# Mutating a minibinder against a universal stress protein

The starting design is a 65-residue minibinder with two strands followed by two helices, and it has no reliably predicted position on its target, a universal stress protein from Bacteria candidate phyla. All structures and outcomes here are computed, not measured, with each mutation's effect inferred from the modelled interface.

Target: MKILCATDFSEEGQAAEAKALELVRALGGELVYVHVSVETPLYGEAAFAMADIERVYEAQRRWADDTMRARVAAAEKAGVPARAVLRVGVPFEQIVEAASEEAADMLVIGTHGRSGLNRLLMGSVAERVLRLAPCPVLTVRPANGRAHTRAA

Starting binder: DDYSIVLTFPYVDKNGNRVKLKIEAKDWEEMLSKAKSFYEENGDKNGQLEAIIKALEEIVREKSQ

Computed backbone of the complex, before any changes:
Amino acid sequence: MKILCATDFSEEGQAAEAKALELVRALGGELVYVHVSVETPLYGEAAFAMADIERVYEAQRRWADDTMRARVAAAEKAGVPARAVLRVGVPFEQIVEAASEEAADMLVIGTHGRSGLNRLLMGSVAERVLRLAPCPVLTVRPANGRAHTRAA
Amino acid sequence: DDYSIVLTFPYVDKNGNRVKLKIEAKDWEEMLSKAKSFYEENGDKNGQLEAIIKALEEIVREKSQ
């Protein structure tokens, strides 16, 4: 059994991580964390030197690696075999490719992230992942969280 | 920290129609109940829904201790 969890490490991403842990604990096998680092071009009229841009992206990848390493350690302490995969690129493409390359039995995703880019793309990312995924997808969303929901 | 879960998977019904099946539930027990009801009503040509039901049964069994 191989369960992939695509996470952006937000609180919503952590809810998806918790459900992925429940799946692996119940079904056995391995948990694979997948994080997609979005290396967005800089906007505006100012041009940064290529070396400066690379330093920013390297810092993001290092932070992501350290964060994923901590997640794997926590999962293993809880008795769940785990590993992590860092990908760079367009989130839905990289998530689907990772699920295919890993031969995942199930993919777990949250509904929202905290970053402006994740928030901007969230409906489109989830929709495309659900359409294109090579395996069942578990989507984790807040059940309440807003007793004062404005939708009514 | 209440979260609902939505399971989405490709499915082939007893008539051969290919669809994306979505099952939303508050917990694993409700998910299993809905999956079984759907299977009884619509069948399963490619075995995907049966495999999902088996996995859900294991999850519910584990959580019921």
């Amino acid at each position: 059994m191989k369960i992939l969890c695509a996470t952006d490490f937000s609180e919503e991403g952590q809810a998806a991580e918790a459900k992925a842990l429940e799946l692996v604990r119940a079904l056995g096998g391995e948990l694979v964390y997948v994080h997609v680092s979005v290396e967005t071009p800089l906007y505006g009229e100012a041009a940064f030197a290529m070396a400066d841009i690379e330093r920013v992206y390297e810092a993001q990848r290092r932070w992501a690696d350290d964060t994923m390493r901590a997640r794997v350690a926590a999962a293993e302490k809880a008795g769940v075999p785990a590993r992590a995969v860092l990908r760079v690129g367009v989130p839905f493409e990289q998530i689907v490719e990772a699920a295919s390359e890993e031969a995942a039995d199930m993919l777990v995703i949250g509904t929202h992230g905290r970053s402006g880019l994740n928030r901007l793309l969230m409906g489109s990312v989830a929709e495309r992942v659900l359409r294109l995924a090579p395996c069942p997808v578990l989507t984790v969303r807040p059940a309440n969280g807003r007793a004062h929901t404005r939708a009514a | 920290d209440d979260y609902s879960i939505v399971l989405t998977f490709p499915y082939v019904d007893k008539n051969g129609n290919r669809v994306k099946l979505k099952i939303e539930a508050k917990d694993w027990e409700e998910m299993l109940s809905k999956a079984k009801s759907f299977y009884e009503e619509n069948g399963d040509k490619n075995g995907q829904l049966e495999a999902i039901i088996k996995a859900l049964e294991e999850i519910v069994r584990e959580k019921s201790q």

Each round mutates the parent sequence, the best design so far, and is compared with it.

## Round 1: Ile5Leu

Ile5Leu is a predicted loss for binding. Leucine generally suits a strand less well than β-branched isoleucine, which may matter here in the binder's first strand, but neither version docks convincingly.

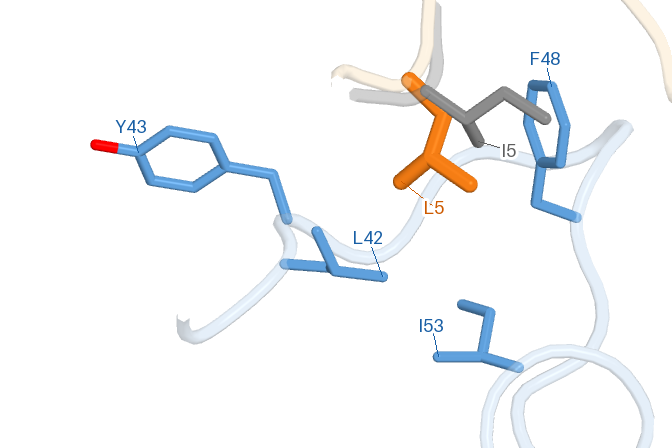
Ile5Leu, with the old binder overlaid on the new pose, shows the old side chain in gray, the new in orange, and target Leu42, Tyr43, Phe48 and Ile53 in blue. In every panel, a dashed line is a polar contact in that particular model; the discussion ignores those that don't recur across predictions.

## Round 2: Pro10Lys

Carrying Pro10Lys, the binder is predicted to bind like the parent sequence. The first strand gains a backbone NH and a positive charge, yet the pose stays uncertain.

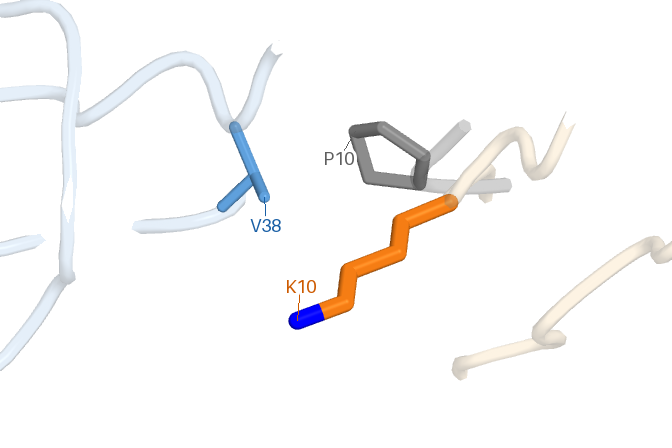
Pro10Lys near target Val38, with the old binder overlaid on the new pose.

## Round 3: Asp2Gln

Once Asp2Gln is made, the binder should grip about as tightly as before, by the prediction. Removing this charge from the N-terminal loop does not settle the docking.

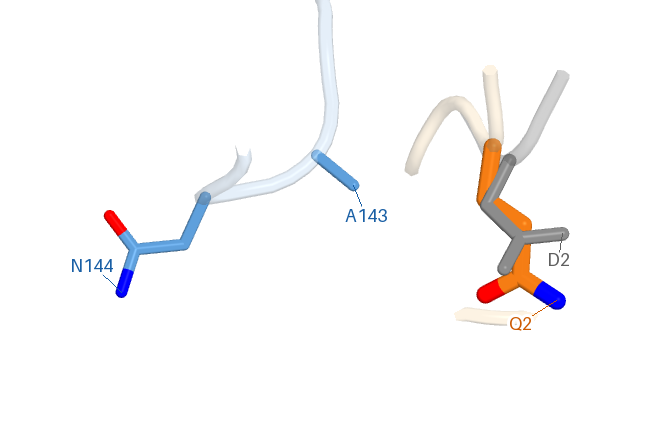
Asp2Gln with target Ala143 and Asn144.

## Round 4: Lys22Arg

For Lys22Arg, the computed call is worse. The second strand keeps its positive charge in a bulkier form, and there are no trustworthy contacts to explain the drop.

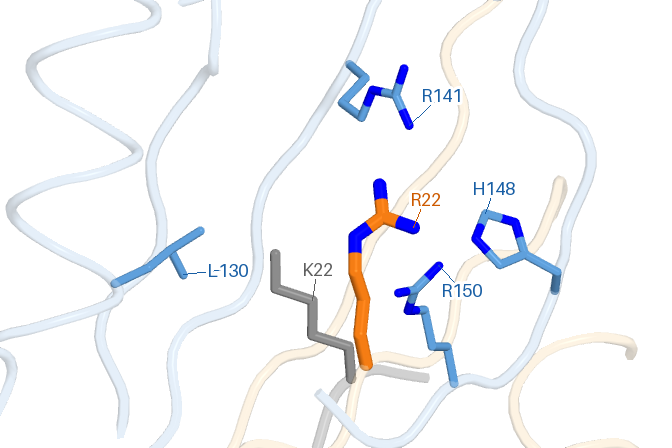
Lys22Arg with target Leu130, Arg141, His148 and Arg150.

## Round 5: Ser4Arg

Basically, Ser4Arg leaves predicted binding where it was. A long, charged side chain on the first strand finds no dependable partner.

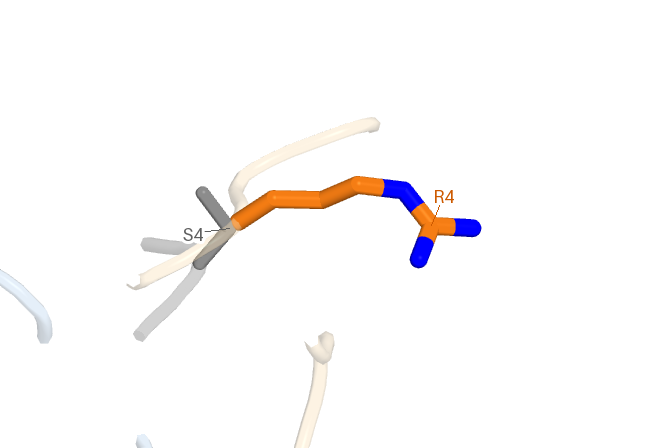
Ser4Arg, with the old binder overlaid on the new pose and no target residue near enough to draw.

## Round 6: Ile5Val

Ile5Val is binding-neutral in the prediction. Valine keeps the β-branch that leucine lacked, consistent with a strand preference, though the pose remains unresolved and the parent sequence stays.

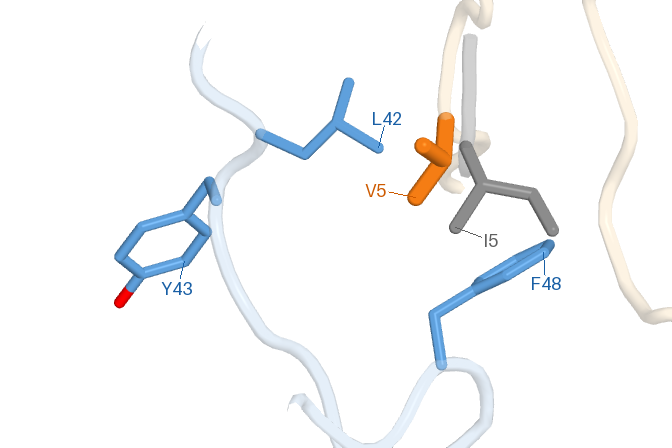
Ile5Val near target Leu42, Tyr43 and Phe48, with the old binder overlaid on the new pose.

## Round 7: Lys22Glu + Lys34Leu

Carrying Lys22Glu + Lys34Leu, the binder is predicted to bind better, and both mutations enter the parent sequence. A credible pose now appears. Binder Glu22 pairs its backbone with target Arg150, lies against that residue and forms a salt bridge to it, while also hydrogen-bonding to His148. Binder Leu34, in the first helix, only grazes target Ala147, His148 and Thr149.

Shedding lysines plausibly suits this arginine-rich C-terminal stretch of the target, but the credit cannot be divided between the mutations.

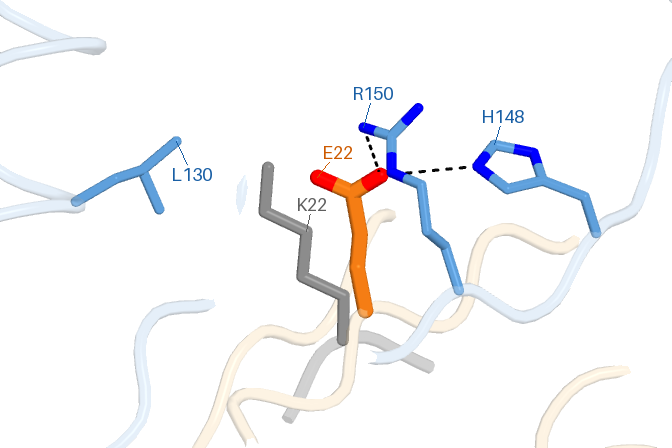
Lys22Glu with target Leu130, His148 and Arg150.

## Round 8: Trp28Gln + Ile59Gln

Once Trp28Gln + Ile59Gln is made, the modelled grip loosens, and the pose becomes uncertain again. Trp28, in the binder's first helix, had hydrogen-bonded to target Glu22 and rested on Leu23 and Leu138. Ile59, in its second helix, had covered target Leu23, Ala26 and Leu27. Polar glutamine is probably a poor cover for this greasy patch, though either mutation could be responsible.

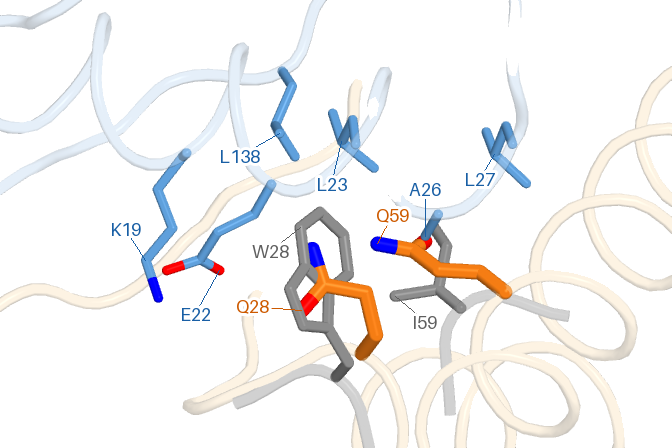
Trp28Gln + Ile59Gln with target Glu22, Leu23, Ala26, Leu27 and Leu138.

## Round 9: Glu24Val

For Glu24Val, the computed call is better, and it is carried forward. This second-strand residue gives up a salt bridge to target Arg141 and a side-chain hydrogen bond to His148, but keeps its backbone pairing and packing with His148. Binder Leu34 settles onto target Ala147, while binder Ser4 and Glu22 lose their contacts with target Ala143 and His148, respectively. I suspect that a β-branched residue steadies the paired strand, and that this outweighs an exposed salt bridge.

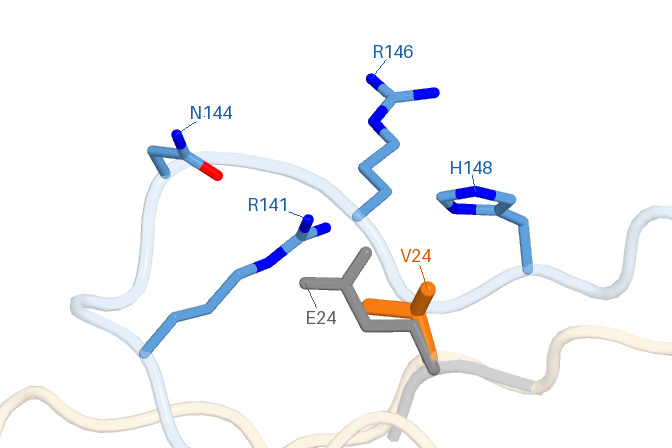
Glu24Val with target Arg141, Arg146 and His148.

## Round 10: Asp2Lys + Ala25Val

Basically, Asp2Lys + Ala25Val pushes predicted binding sharply downward, and no reliable pose survives. Binder Asp2 had made a backbone hydrogen bond to target Ala143, and second-strand Ala25 had just brushed Ala147. Added positive charge or crowding by valine could be the cause, but the pair does not tell us which.

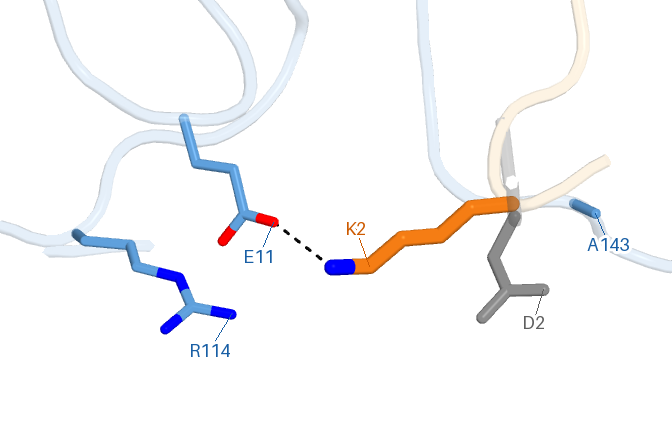
Asp2Lys with target Glu11, Arg114 and Ala143.

## Round 11: Thr8Val + Leu21Glu

Thr8Val + Leu21Glu is a large predicted loss, with the docking again in doubt. Thr8, on the binder's first strand, had leaned on target Leu130 and paired backbones with Val137. Leu21, on the second, had rested against target Thr149. Losing a hydroxyl and charging a packing position are both plausible costs.

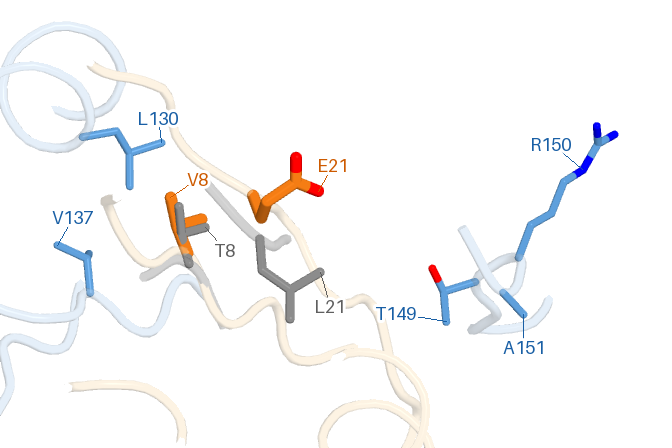
Thr8Val + Leu21Glu with target Leu130, Val137 and Thr149.

## Round 12: Leu34Phe

Carrying Leu34Phe, the binder is predicted to bind far worse. The ring still meets target Ala147, which binder Val24 now touches too, while binder Val19 loses target Ala152. Phenylalanine may be too bulky where the target's tail passes the helix, but these small shifts hardly explain so large a drop.

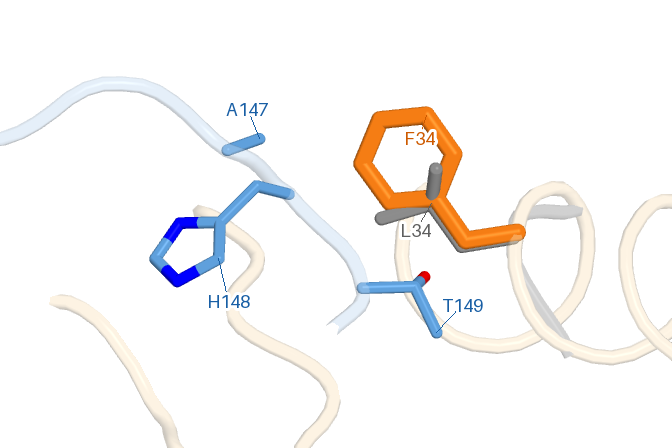
Leu34Phe with target Ala147, His148 and Thr149.

## Round 13: Thr8Val

Once Thr8Val is made alone, the expected grip is far looser, so this mutation could account for the drop in round 11 without Leu21Glu. Valine keeps the contacts with target Leu130 and Val137. Binder Val6, Leu21 and Glu22 even gain contacts with target Thr139, Ala151 and Arg141, respectively. Since valine and threonine are nearly the same shape, I infer that the hydroxyl matters, though the contacts do not show why.

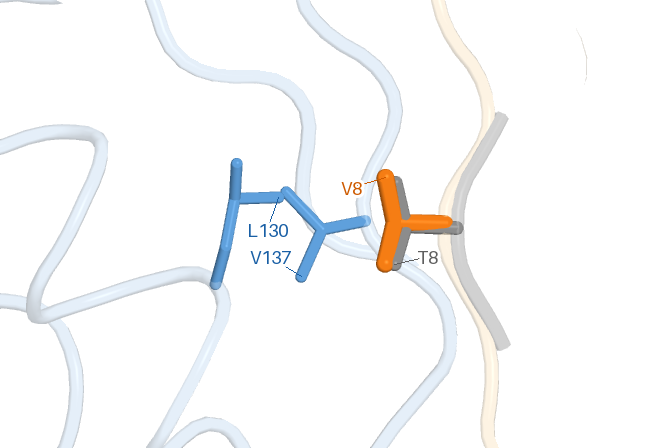
Thr8Val with target Leu130 and Val137.

## Round 14: Ala55Met

For Ala55Met, the computed call is far better, and it joins the parent sequence. Alanine, on the binder's second helix, touched only target Leu27, whereas methionine also reaches Met106. The long, flexible side chain probably fills hydrophobic space that alanine left open. The gain comes even though binder Glu22 loses its salt bridge to target Arg150.

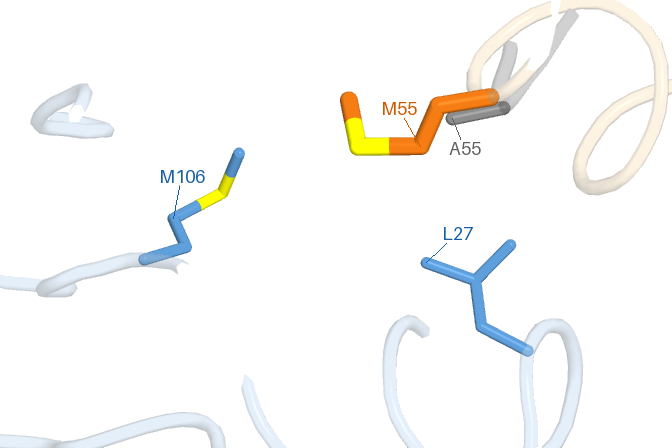
Ala55Met with target Leu27 and Met106.

## Round 15: Asp2Glu

Basically, Asp2Glu moves predicted binding nowhere, and it is not kept. The hydrogen bond to target Ala143 persists, as one would expect of a backbone contact when a side chain merely lengthens.

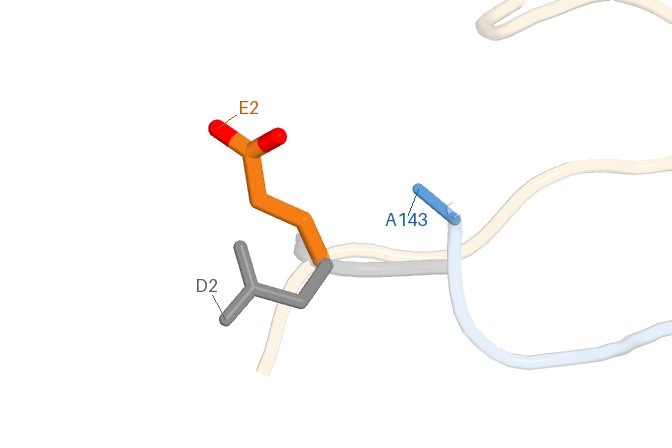
Asp2Glu with target Ala143.

## Round 16: Phe38Leu

Phe38Leu is a predicted loss for binding. The phenylalanine, in the binder's first helix, lay against target Thr149, and leucine makes no lasting contact with the target. Binder Leu21 also loses Thr149, while binder Ile23 and Leu34 take it up and the salt bridge from binder Glu22 to target Arg150 returns. The ring's reach seems to support the target's tail better than this rearranged packing does.

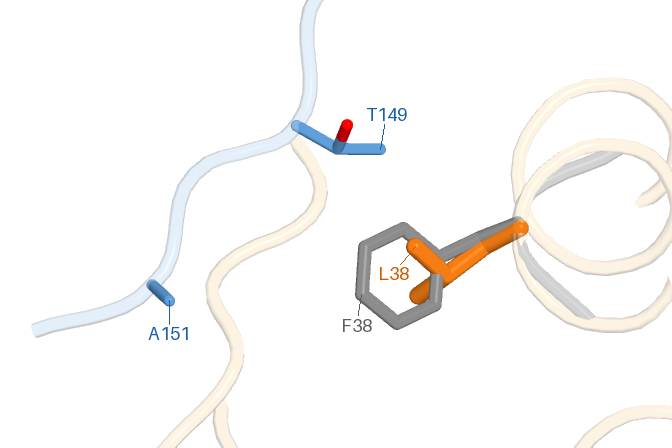
Phe38Leu with target Thr149 and Ala151.

## Round 17: Tyr3Val + Glu58Ile

Carrying Tyr3Val + Glu58Ile, the binder is predicted to bind like the parent sequence, which stays. On the first strand, Tyr3 had touched target Ala15, Val140, Arg141 and Pro142, and valine retains only Val140. On the second helix, Ile58 meets target Leu27 as glutamate did, and binder Glu22 regains its salt bridge to target Arg150. Either the tyrosine's extra packing is dispensable or the other changes offset its loss.

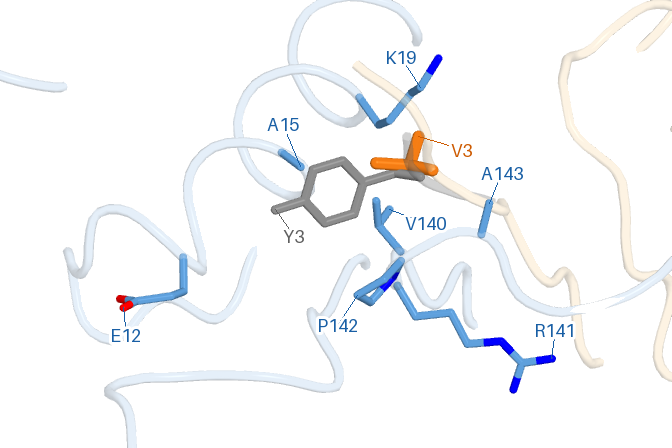
Tyr3Val with target Ala15, Val140, Arg141 and Pro142.

## Round 18: Val24Thr

Once Val24Thr is made, the modelled grip is about as tight as before, so valine stays. Threonine preserves both the backbone pairing and the packing with target His148. This fits the idea that β-branching matters more here than hydrophobicity.

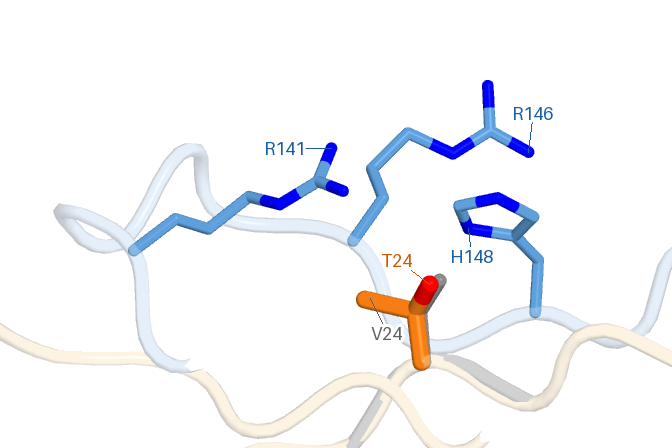
Val24Thr with target Arg141, Arg146 and His148.

## Round 19: Glu22Gln + Lys63Arg

For Glu22Gln + Lys63Arg, the computed call is no difference, and neither is kept. Binder Gln22 maintains the backbone pairing with target Arg150. Arg63, on the second helix, inherits lysine's salt bridge to the target's own Glu22. Unless the effects cancel, binder position 22 does not need a negative charge at this stage.

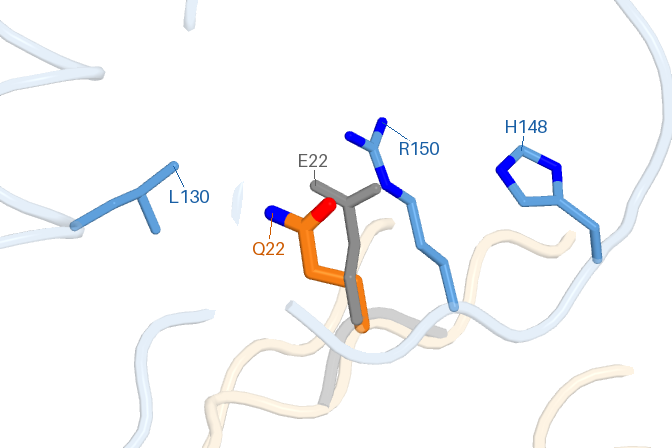
Glu22Gln with target Leu130, His148 and Arg150.

## The resulting design

The best design carries Lys22Glu + Glu24Val + Lys34Leu + Ala55Met. It is predicted to bind far better than the start, with a confidently modelled interface.

Final binder: DDYSIVLTFPYVDKNGNRVKLEIVAKDWEEMLSLAKSFYEENGDKNGQLEAIIKMLEEIVREKSQ

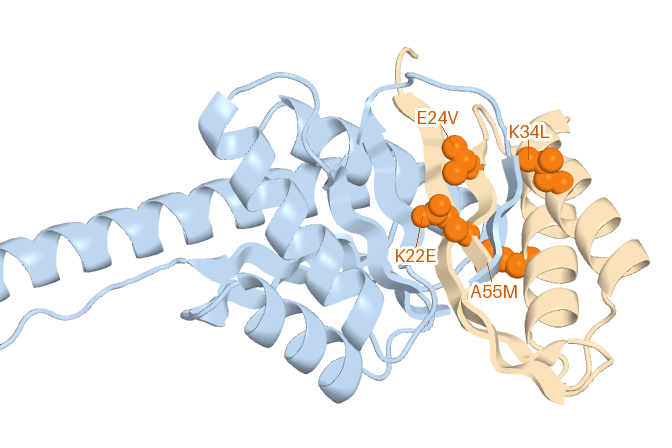
The whole final complex, with the target pale blue, the binder pale orange and the side chains that differ from the start as orange spheres.

## What this target wants

The predictions favor a binder that pairs backbones with the target's strands. Binder Asp2, Ser4, Val6 and Thr8 run along target Ala143, Arg141, Thr139 and Val137, while binder Lys20, Glu22 and Val24 pair with target Ala152, Arg150 and His148. Along these binder strands, the models prefer threonine at 8, valine or threonine at 24, and apparently glutamate or glutamine at 22.

They also favor hydrophobic cover for target Leu23, Ala26, Leu27, Met106 and Leu138. Binder Trp28, Met55 and Ile59 supply much of it, with the clearest evidence for a long side chain at 55. Against the target's tail, they prefer leucine at binder position 34 and an aromatic ring at 38. A positive residue at 63 complements target Glu22, although that salt bridge's value is untested.

By these predictions, the things to avoid are valine at binder position 8, phenylalanine at 34, leucine at 38, glutamines at both 28 and 59, and lysine at 2 combined with valine at 25. Leucine at 5 and arginine at 22 also fare worse, though only tested before a pose emerged. Salt bridges to the target's arginines seem negotiable, since predicted binding improves in rounds that give them up.